The target was UPF0250 protein COB33_01875 from a Thiotrichaceae bacterium.

Target sequence (possibly a single domain of the protein): MSGDKTETLLAFPCEFPIKAIGKQRDDLDAIVFSIVLKHVPGLSEGAVRSRPSSKGNYCSITVTFTAISQAQIEAIYHDFKDCEHITMTL

Starting nanobody, numbered sequentially along the chain: EVQLQASGGGLVQAGGSLRLSCAASRSTAGEGKQGWYRQAPGKQRELVASITSHGFTDYPDSVKGRFAISRDNAENTVYLQMNSLKPEDTAVYYCNTVLDDGEQFWGQGTQVTVSS

Structure prediction before any mutation:
Amino acid sequence: MSGDKTETLLAFPCEFPIKAIGKQRDDLDAIVFSIVLKHVPGLSEGAVRSRPSSKGNYCSITVTFTAISQAQIEAIYHDFKDCEHITMTL
Amino acid sequence: EVQLQASGGGLVQAGGSLRLSCAASRSTAGEGKQGWYRQAPGKQRELVASITSHGFTDYPDSVKGRFAISRDNAENTVYLQMNSLKPEDTAVYYCNTVLDDGEQFWGQGTQVTVSS
């Protein structure tokens, strides 16, 4: 029933580039970093990349970390969904 | 540029099932996120299912356990299986693709009507 799985399962541990998109603001990278850090102890600020959208109205923040489980990734997605400054997660 | 074609809507009795399809004009496998949204008259468009390029899914509580999103990369098609349908599920359903840079594309809606 809930077994509609992806065509590919992740093999853990793996490097996972989680992405959050929000309206452009100076501190979006810090906001996203703090959320991921909650679930990834020891996360380096160097793991964070910021890229403006082609029109400049949005910013895409990528945090690359070593994911140890599917549940860890899902917990991060959940916290992104709850964040008012994040409009989309990838 | 991605063009999306939604289909599979129709009239169904409460408790019934429907499967919606969203065909994409090109492959988006491995990139971004695909989803289904719905909009009832006088209401805001709301997410009902999404699936990331890595297969992580998300559902609001109102459809969780009843709706399932899946993807067939060989057909460039995303599906929404809707079970245990209720009259409050009546809406126009739209599919959506978001690319890695945040650019979004929307399909034309398909009407789902659930009668009591």
């Amino acid at each position: 029933m809930s077994g509609d799985k992806t065509e590919t399962l992740l093999a853990f541990p793996c490097e996972f580039p989680i992405k959050a998109i929000g309206k452009q603001r100076d501190d979006l990278d810090a906001i996203v970093f703090s959320i991921v850090l909650k679930h990834v102890p020891g996360l380096s600020e160097g793991a964070v990349r910021s890229r403006p959208s082609s029109k400049g109205n949005y910013c895409s923040i990528t945090v690359t970390f070593t994911a140890i489980s599917q549940a860890q990734i899902e917990a991060i997605y959940h916290d992104f969904k709850d964040c008012e400054h994040i409009t989309m997660t990838l | 540029e991605v063009q999306l074609q939604a289909s599979g809507g129709g009239l169904v009795q409460a408790g019934g099932s429907l499967r919606l399809s969203c065909a994409a004009s090109r492959s988006t496998a491995g990139e971004g996120k695909q989803g289904w949204y719905r909009q009832a008259p006088g209401k805001q468009r709301e997410l009902v299912a999404s699936i990331t390029s890595h297969g992580f899914t998300d559902y609001p509580d109102s459809v969780k356990g009843r709706f399932a999103i899946s993807r067939d990369n060989a057909e460039n098609t995303v599906y929404l299986q809707m079970n245990s349908l209720k009259p409050e599920d009546t809406a126009v359903y739209y599919c959506n693709t978001v690319l890695d840079d945040g650019e979004q594309f929307w399909g034309q809606g398909t009407q789902v009507t659930v009668s009591s």

All structures and mutational effects described here were predicted by computer, and none was measured in the laboratory.

## Mutant 1: position 52

The binder was changed from T to V at position 52 in CDR2, where threonine had rested against L90, the last residue of the target sequence. The mutant scored about level with the starting design, which remained the baseline.

Valine kept the L90 contact, as might be expected of a side chain of similar shape. The pose shifted, bringing binder H54 against target P17, while binder Q104 replaced K33 against target M88. The threonine hydroxyl apparently mattered little in this background.

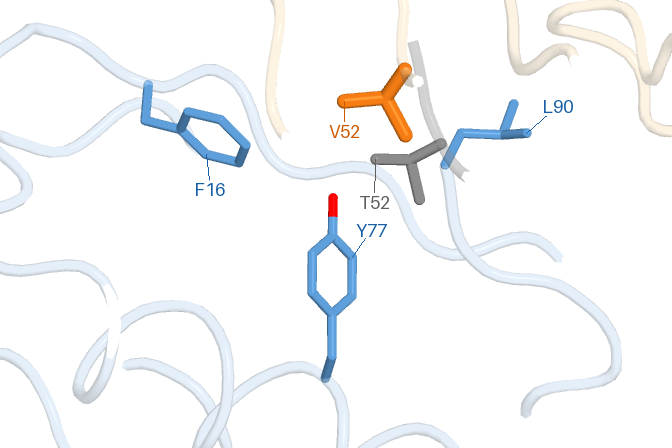
T to V at position 52 near target F16, Y77 and L90, with the old side chain in gray, the new one in orange and target residues in blue. Dashes in these pictures mark polar contacts in a single prediction; the text goes by what most predictions agree on, which may be fewer bonds.

## Mutant 2: position 32

The mutation was G to R at position 32 in CDR1, where glycine had only grazed target L90. Predicted binding was essentially unchanged, and the baseline was kept.

Arginine hydrogen-bonded to the backbone of target P17 and lay against K19 and L90, but it also brought its positive charge close to that of K19. The pose moved, and binder K33 lost target M88. The gains and penalties may have cancelled.

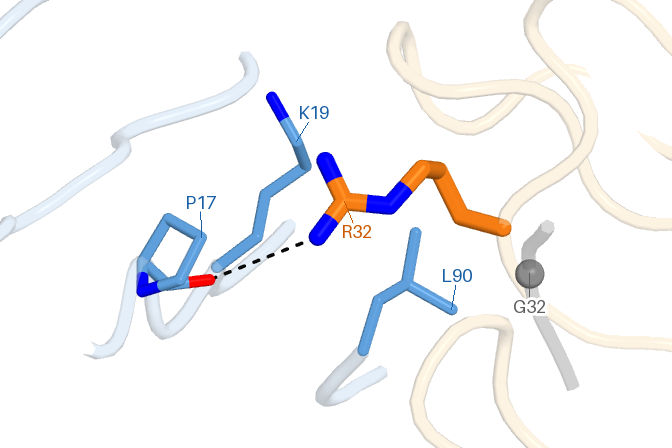
G to R at position 32, with target P17, K19 and L90.

## Mutant 3: position 54

In CDR2, H to G at position 54 removed a ring that had leaned on F16 in a target strand. This mutation was predicted to boost binding greatly, and the mutant became the baseline.

Glycine made only faint contact with target L10, F16 and P17, but the binder settled into a different pose. Target K19 gained a hydrogen bond from the backbone of binder G30 and a salt bridge with binder D100, although binder K33 left target M88. The histidine had probably obstructed a better overall fit.

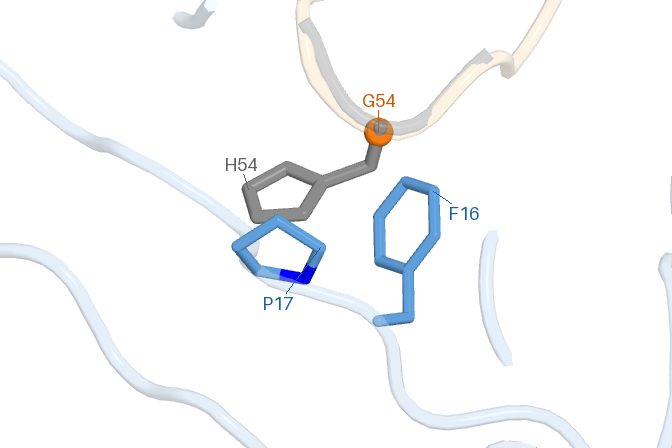
H to G at position 54 near target F16 and P17, with the old binder superimposed on the new pose.

## Mutant 4: positions 31, 54 and 102

This mutant combined E to G at position 31, G to R at position 54 and G to E at position 102. In CDR1, E31 had formed a salt bridge with target R51. G54 had skimmed target L10, F16 and P17, and G102 in CDR3 had skimmed I21 and M88. The mutant scored far below the baseline and was discarded.

No reliable complex was predicted. The lost salt bridge, renewed bulk at position 54 and a charge beside hydrophobic target residues were all plausible causes.

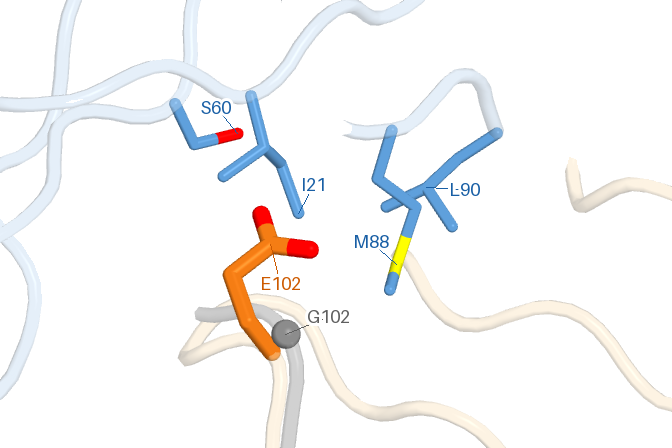
G to E at position 102 near target I21, S60, M88 and L90, with the mutant overlaid on the earlier pose.

## Mutant 5: positions 31, 55 and 100

The mutations were E to G at position 31, G to N at position 55 and D to S at position 100. E31 had paired with target R51, and G55 had brushed L10 and F16. D100 in CDR3 had formed salt bridges with target K19 and R51, a contact with L90 and a backbone hydrogen bond to S60. Predicted binding was much weaker, so the baseline stood.

The binder could not be placed with confidence. Removing acidic partners of the target's basic patch was a likely cause, although an effect of N55 could not be excluded.

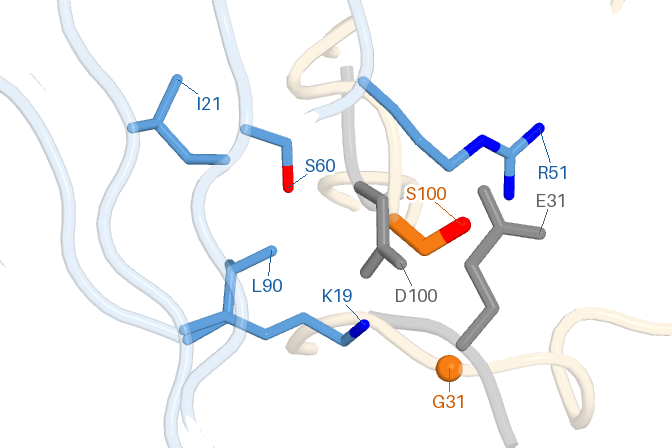
D to S at position 100 and E to G at position 31, with target K19, I21, R51, S60 and L90.

## Mutant 6: positions 30, 100 and 102

Here G to E at position 30 accompanied D to E at position 100 and G to I at position 102. The G30 backbone had hydrogen-bonded to target K19, D100 had engaged K19, R51, S60 and L90, and G102 had lain loosely by I21 and M88. The mutant was superior by the score, and all three mutations were carried forward.

E30 only grazed target K19. The longer E100 kept the salt bridges, hydrogen-bonded to S60 and reached I21, while I102 settled against Y58 and M88. In CDR2, binder T52 gained a hydrogen bond to target Y77, and binder S53 gained one to the L90 backbone. Fuller coverage of the target's strands probably helped, but this mutant did not separate the contributions.

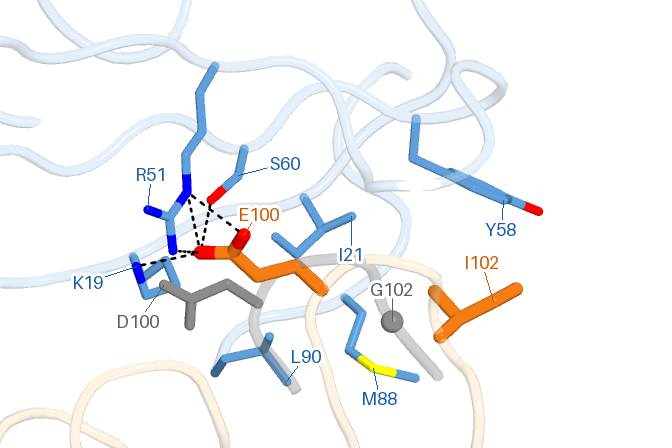
D to E at position 100 and G to I at position 102, with target K19, I21, R51, Y58, S60, M88 and L90.

## Mutant 7: position 98

The single mutation was V to I at position 98 in CDR3, where valine had sat against target M88 and L90. It was expected to enhance affinity and was adopted into the baseline.

Isoleucine touched the same residues, so no new partner explained the gain. Its extra carbon may have filled the hydrophobic space more snugly.

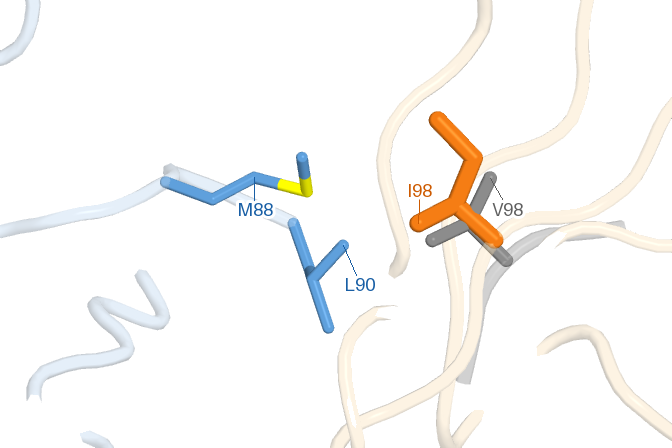
V to I at position 98, with target M88 and L90.

## Mutant 8: position 54

G to H at position 54 restored the starting residue in place of a glycine that had lightly touched target L10, F16 and P17. By the score, the mutant was far inferior, and glycine was retained.

Histidine met target P17, but the hydrogen bonds from binder T52 to target Y77 and from binder S53 to target L90 disappeared. Binder I98 also lost L90. As in the starting design, the ring seemed to keep the binder from seating closely.

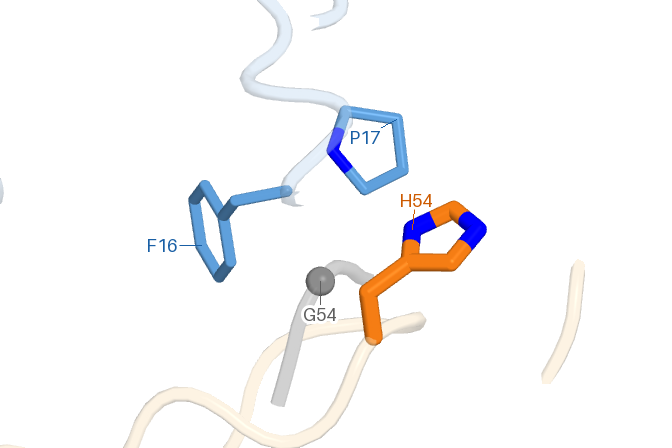
G to H at position 54, with target F16 and P17.

## Mutant 9: position 102

I to G at position 102 removed a side chain that, in the baseline, nestled among target I21, Y58, T87 and M88. The mutation was predicted to diminish binding sharply and was not kept.

Glycine retained only marginal contact with I21 and M88. Binder E100 lost target I21, and binder D101 lost hydrogen bonds to target S53 and the S54 backbone, while binder S53 gained contact with K19. Isoleucine thus appeared both to cover a hydrophobic patch and to steady the neighboring CDR3 residues.

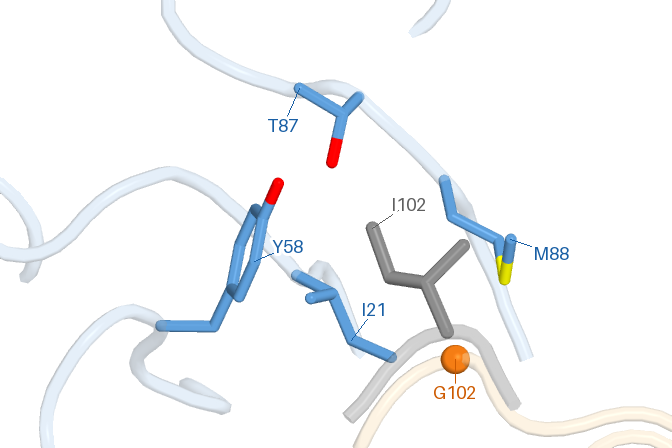
I to G at position 102, with target I21, Y58, T87 and M88.

## Mutant 10: positions 56, 98 and 102

The binder received F to L at position 56, I to G at position 98 and I to V at position 102. F56 in CDR2 had contacted target L10 and F16 along with the helix residues Q70, I73, E74 and Y77. I98 had covered M88 and L90, and I102 had covered I21, Y58, T87 and M88. A large reduction in affinity was expected, and the baseline was unchanged.

The prediction gave no dependable binding mode. Shrinking these hydrophobic side chains together probably removed too much buried surface, though none could be blamed individually.

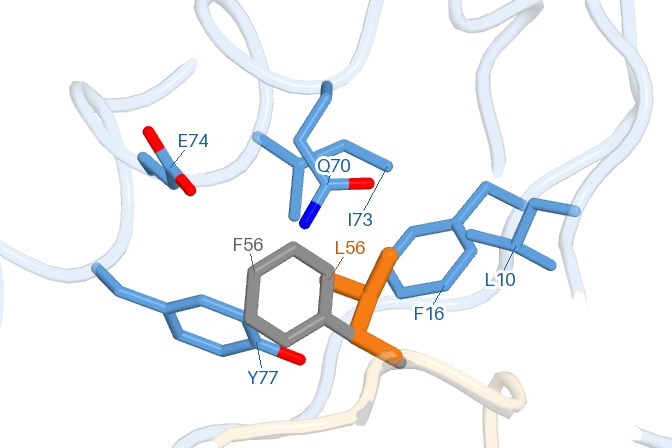
F to L at position 56 near target L10, F16, Q70, I73, E74 and Y77, with the mutant overlaid on the earlier pose.

## Mutant 11: positions 52, 101 and 102

This mutant carried T to S at position 52, D to V at position 101 and I to L at position 102. T52 had hydrogen-bonded to target Y77 and touched L90. D101 had hydrogen-bonded to the target loop of S53, S54 and K55, and I102 had contacted I21, Y58, T87 and M88. The mutant scored below the baseline and was set aside.

Binder S52 made only weak contacts, and V101 touched target S54 without hydrogen bonding. L102 kept I21 and Y58 but not T87 or M88. Binder E103 lost its salt bridge with target K55 and E100 lost I21, although binder S53 gained K19. A looser hold on both the loop and the strands may have caused the decline.

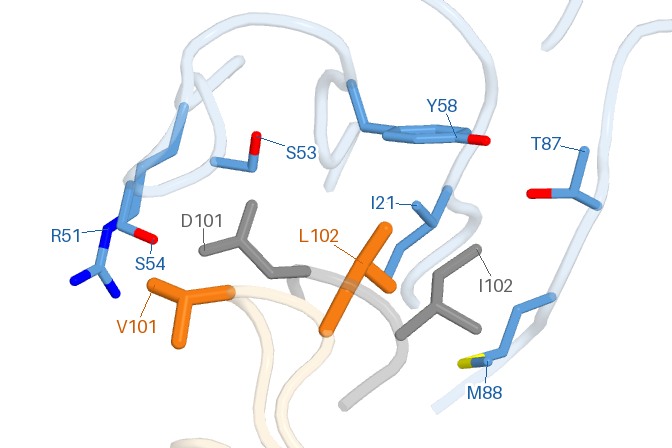
D to V at position 101 and I to L at position 102, with target I21, R51, S53, S54, Y58, T87 and M88.

## Mutant 12: position 100

E to Y at position 100 replaced a glutamate that had formed salt bridges with target K19 and R51, hydrogen-bonded to S60 and touched I21 and L90. Predicted binding was far weaker, so glutamate stayed.

Tyrosine hydrogen-bonded to target R51 and lay against S53 and S60, but a neutral ring could not reproduce the salt bridges. Binder D101 also lost hydrogen bonds to the adjacent target loop, while binder S53 met K19. The site appeared to favor a negative charge over aromatic bulk.

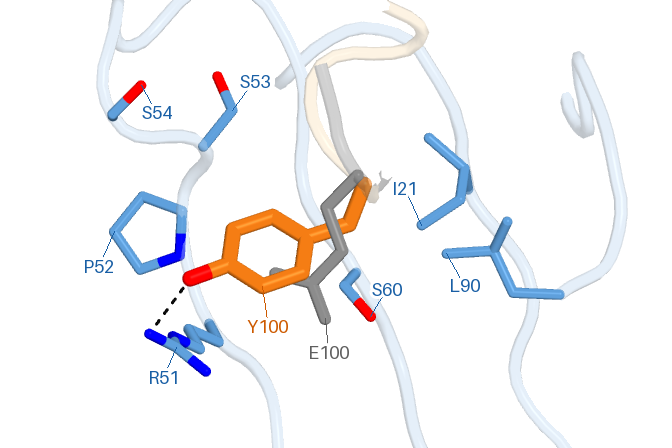
E to Y at position 100, with target I21, R51, P52, S53, S54, S60 and L90.

## Mutant 13: positions 54, 100 and 102

G to F at position 54 was joined by E to D at position 100 and I to G at position 102. G54 had lain lightly by target L10, F16 and P17, E100 had bridged K19 and R51, and I102 had covered the patch around I21 and M88. The combination was far inferior by the score and was dropped.

No trustworthy pose emerged. Losing I102 had already proved costly alone, but D100 and G102 had both been present in the well-defined complex of mutant 3. The ring at position 54 therefore probably added to the damage.

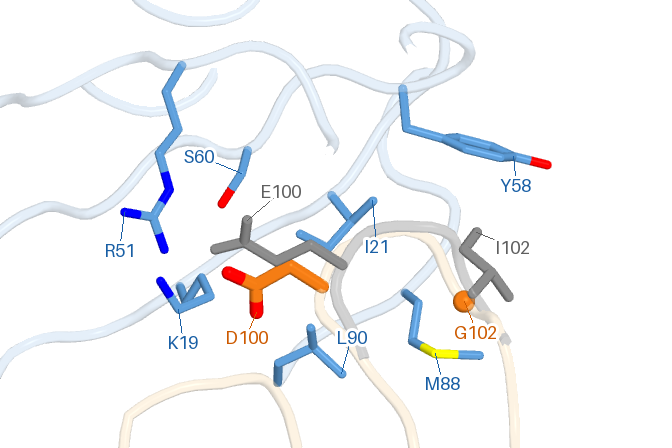
E to D at position 100 and I to G at position 102 near target K19, I21, R51, Y58, S60, M88 and L90, with the mutant overlaid on the earlier pose.

## Mutant 14: positions 55, 99 and 100

The mutations were G to K at position 55, L to Y at position 99 and E to W at position 100. G55 had brushed target E7, L10 and F16, L99 had brushed L90, and E100 had paired with K19 and R51. Together they were predicted to diminish binding substantially, and none was kept.

Binder K55 and Y99 hardly engaged the target. W100 spread over target I21, R51, P52, S53 and S60 but formed no salt bridge. Binder T52 and S53 lost their hydrogen bonds, and I98 lost target L90. As with tyrosine, ring contacts seemed a poor substitute for the charge, though the other mutations may have contributed.

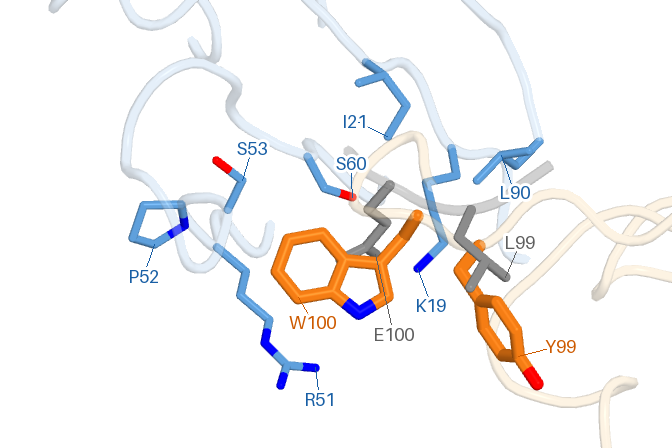
E to W at position 100 and L to Y at position 99, with target K19, I21, R51, P52, S53, S60 and L90.

## Mutant 15: positions 28, 55 and 99

This mutant combined T to I at position 28, G to S at position 55 and L to D at position 99. T28 in CDR1 had made no consistent target contact, while G55 had grazed target E7, L10 and F16, and L99 had grazed L90. The mutant scored above the baseline and replaced it.

I28 made no stable contact either, binder S55 skimmed target L9 and L10, and D99 remained marginal to L90. Binder E31 regained its salt bridge with target R51, while T52 lost its hydrogen bond to Y77. The direct contacts did not explain the gain, which may have arisen indirectly through loop shape or charge.

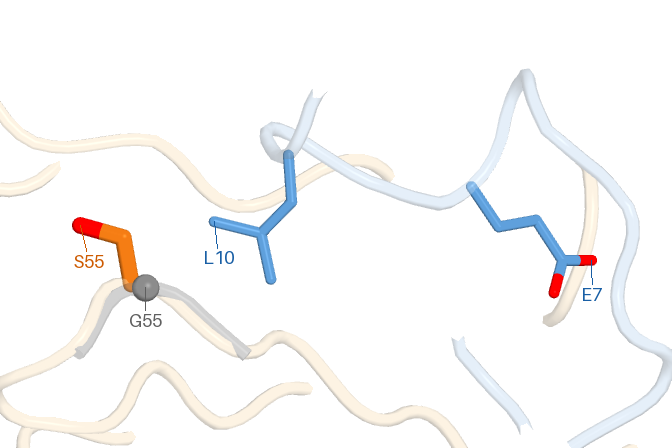
G to S at position 55, with target E7 and L10.

## Mutant 16: positions 51, 55 and 100

The binder was given I to H at position 51, S to I at position 55 and E to D at position 100. In CDR2, I51 had lightly touched target L9, and S55 had done the same to L9 and L10. E100 had engaged target K19, I21, R51, S60 and L90. These mutations were expected to reduce affinity severely, and the baseline was retained.

The placement of the binder became uncertain. Because aspartate at position 100 had supported a well-defined complex earlier, its shorter reach seemed unlikely to be the whole cause. The CDR2 mutations may have distorted that loop.

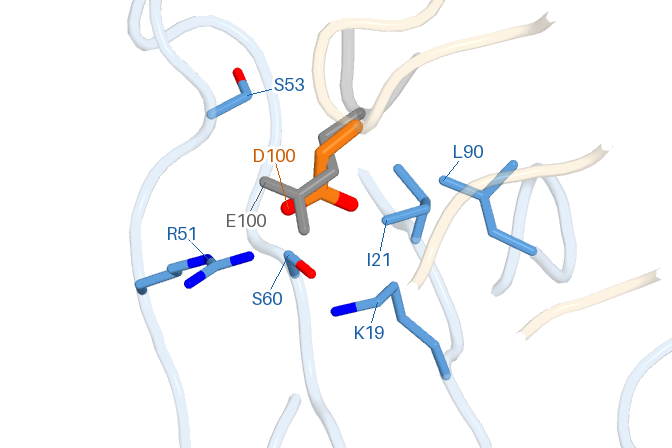
E to D at position 100 near target K19, I21, R51, S53, S60 and L90, with the mutant overlaid on the earlier pose.

## The resulting design and the target's preferences

Mutant 15 was the best design overall, with a confidently modelled interface and far stronger predicted binding than the starting nanobody. It carried the new residues I28, E30, G54, S55, I98, D99, E100 and I102.

Its sequence was: EVQLQASGGGLVQAGGSLRLSCAASRSIAEEGKQGWYRQAPGKQRELVASITSGSFTDYPDSVKGRFAISRDNAENTVYLQMNSLKPEDTAVYYCNTIDEDIEQFWGQGTQVTVSS

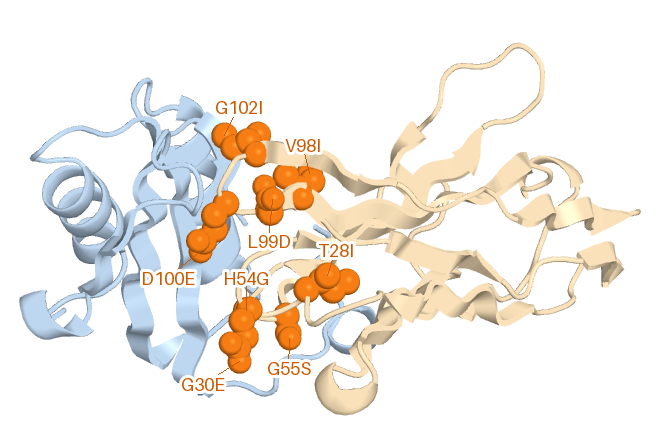
The whole final complex, with the target in pale blue, the binder in pale orange and side chains that differ from the start as orange spheres.

The predictions favored a CDR3 that combined hydrophobic and acidic side chains across the target's strands. Isoleucine suited binder position 98, against target M88 and L90, and position 102, against I21, Y58, T87 and M88. Binder E100 paired with target K19 and R51, with binder E31 also meeting R51. Binder D101 and E103 held the target loop from S53 to K55, although neither was mutated alone.

In CDR2, the predictions favored glycine at position 54, and only designs with glycine or serine at position 55 fared well. The aromatic binder F56 lay against target F16 and the helix bearing I73 and Y77, but its importance was never isolated. Binder K33, S53 and T57 added hydrogen bonds to the target backbone at T89, L90 and E7, respectively.

The changes to avoid, according to the predictions, were bulk at binder position 54, a neutral ring in place of the acid at position 100, and loss of the hydrophobic side chain at position 102.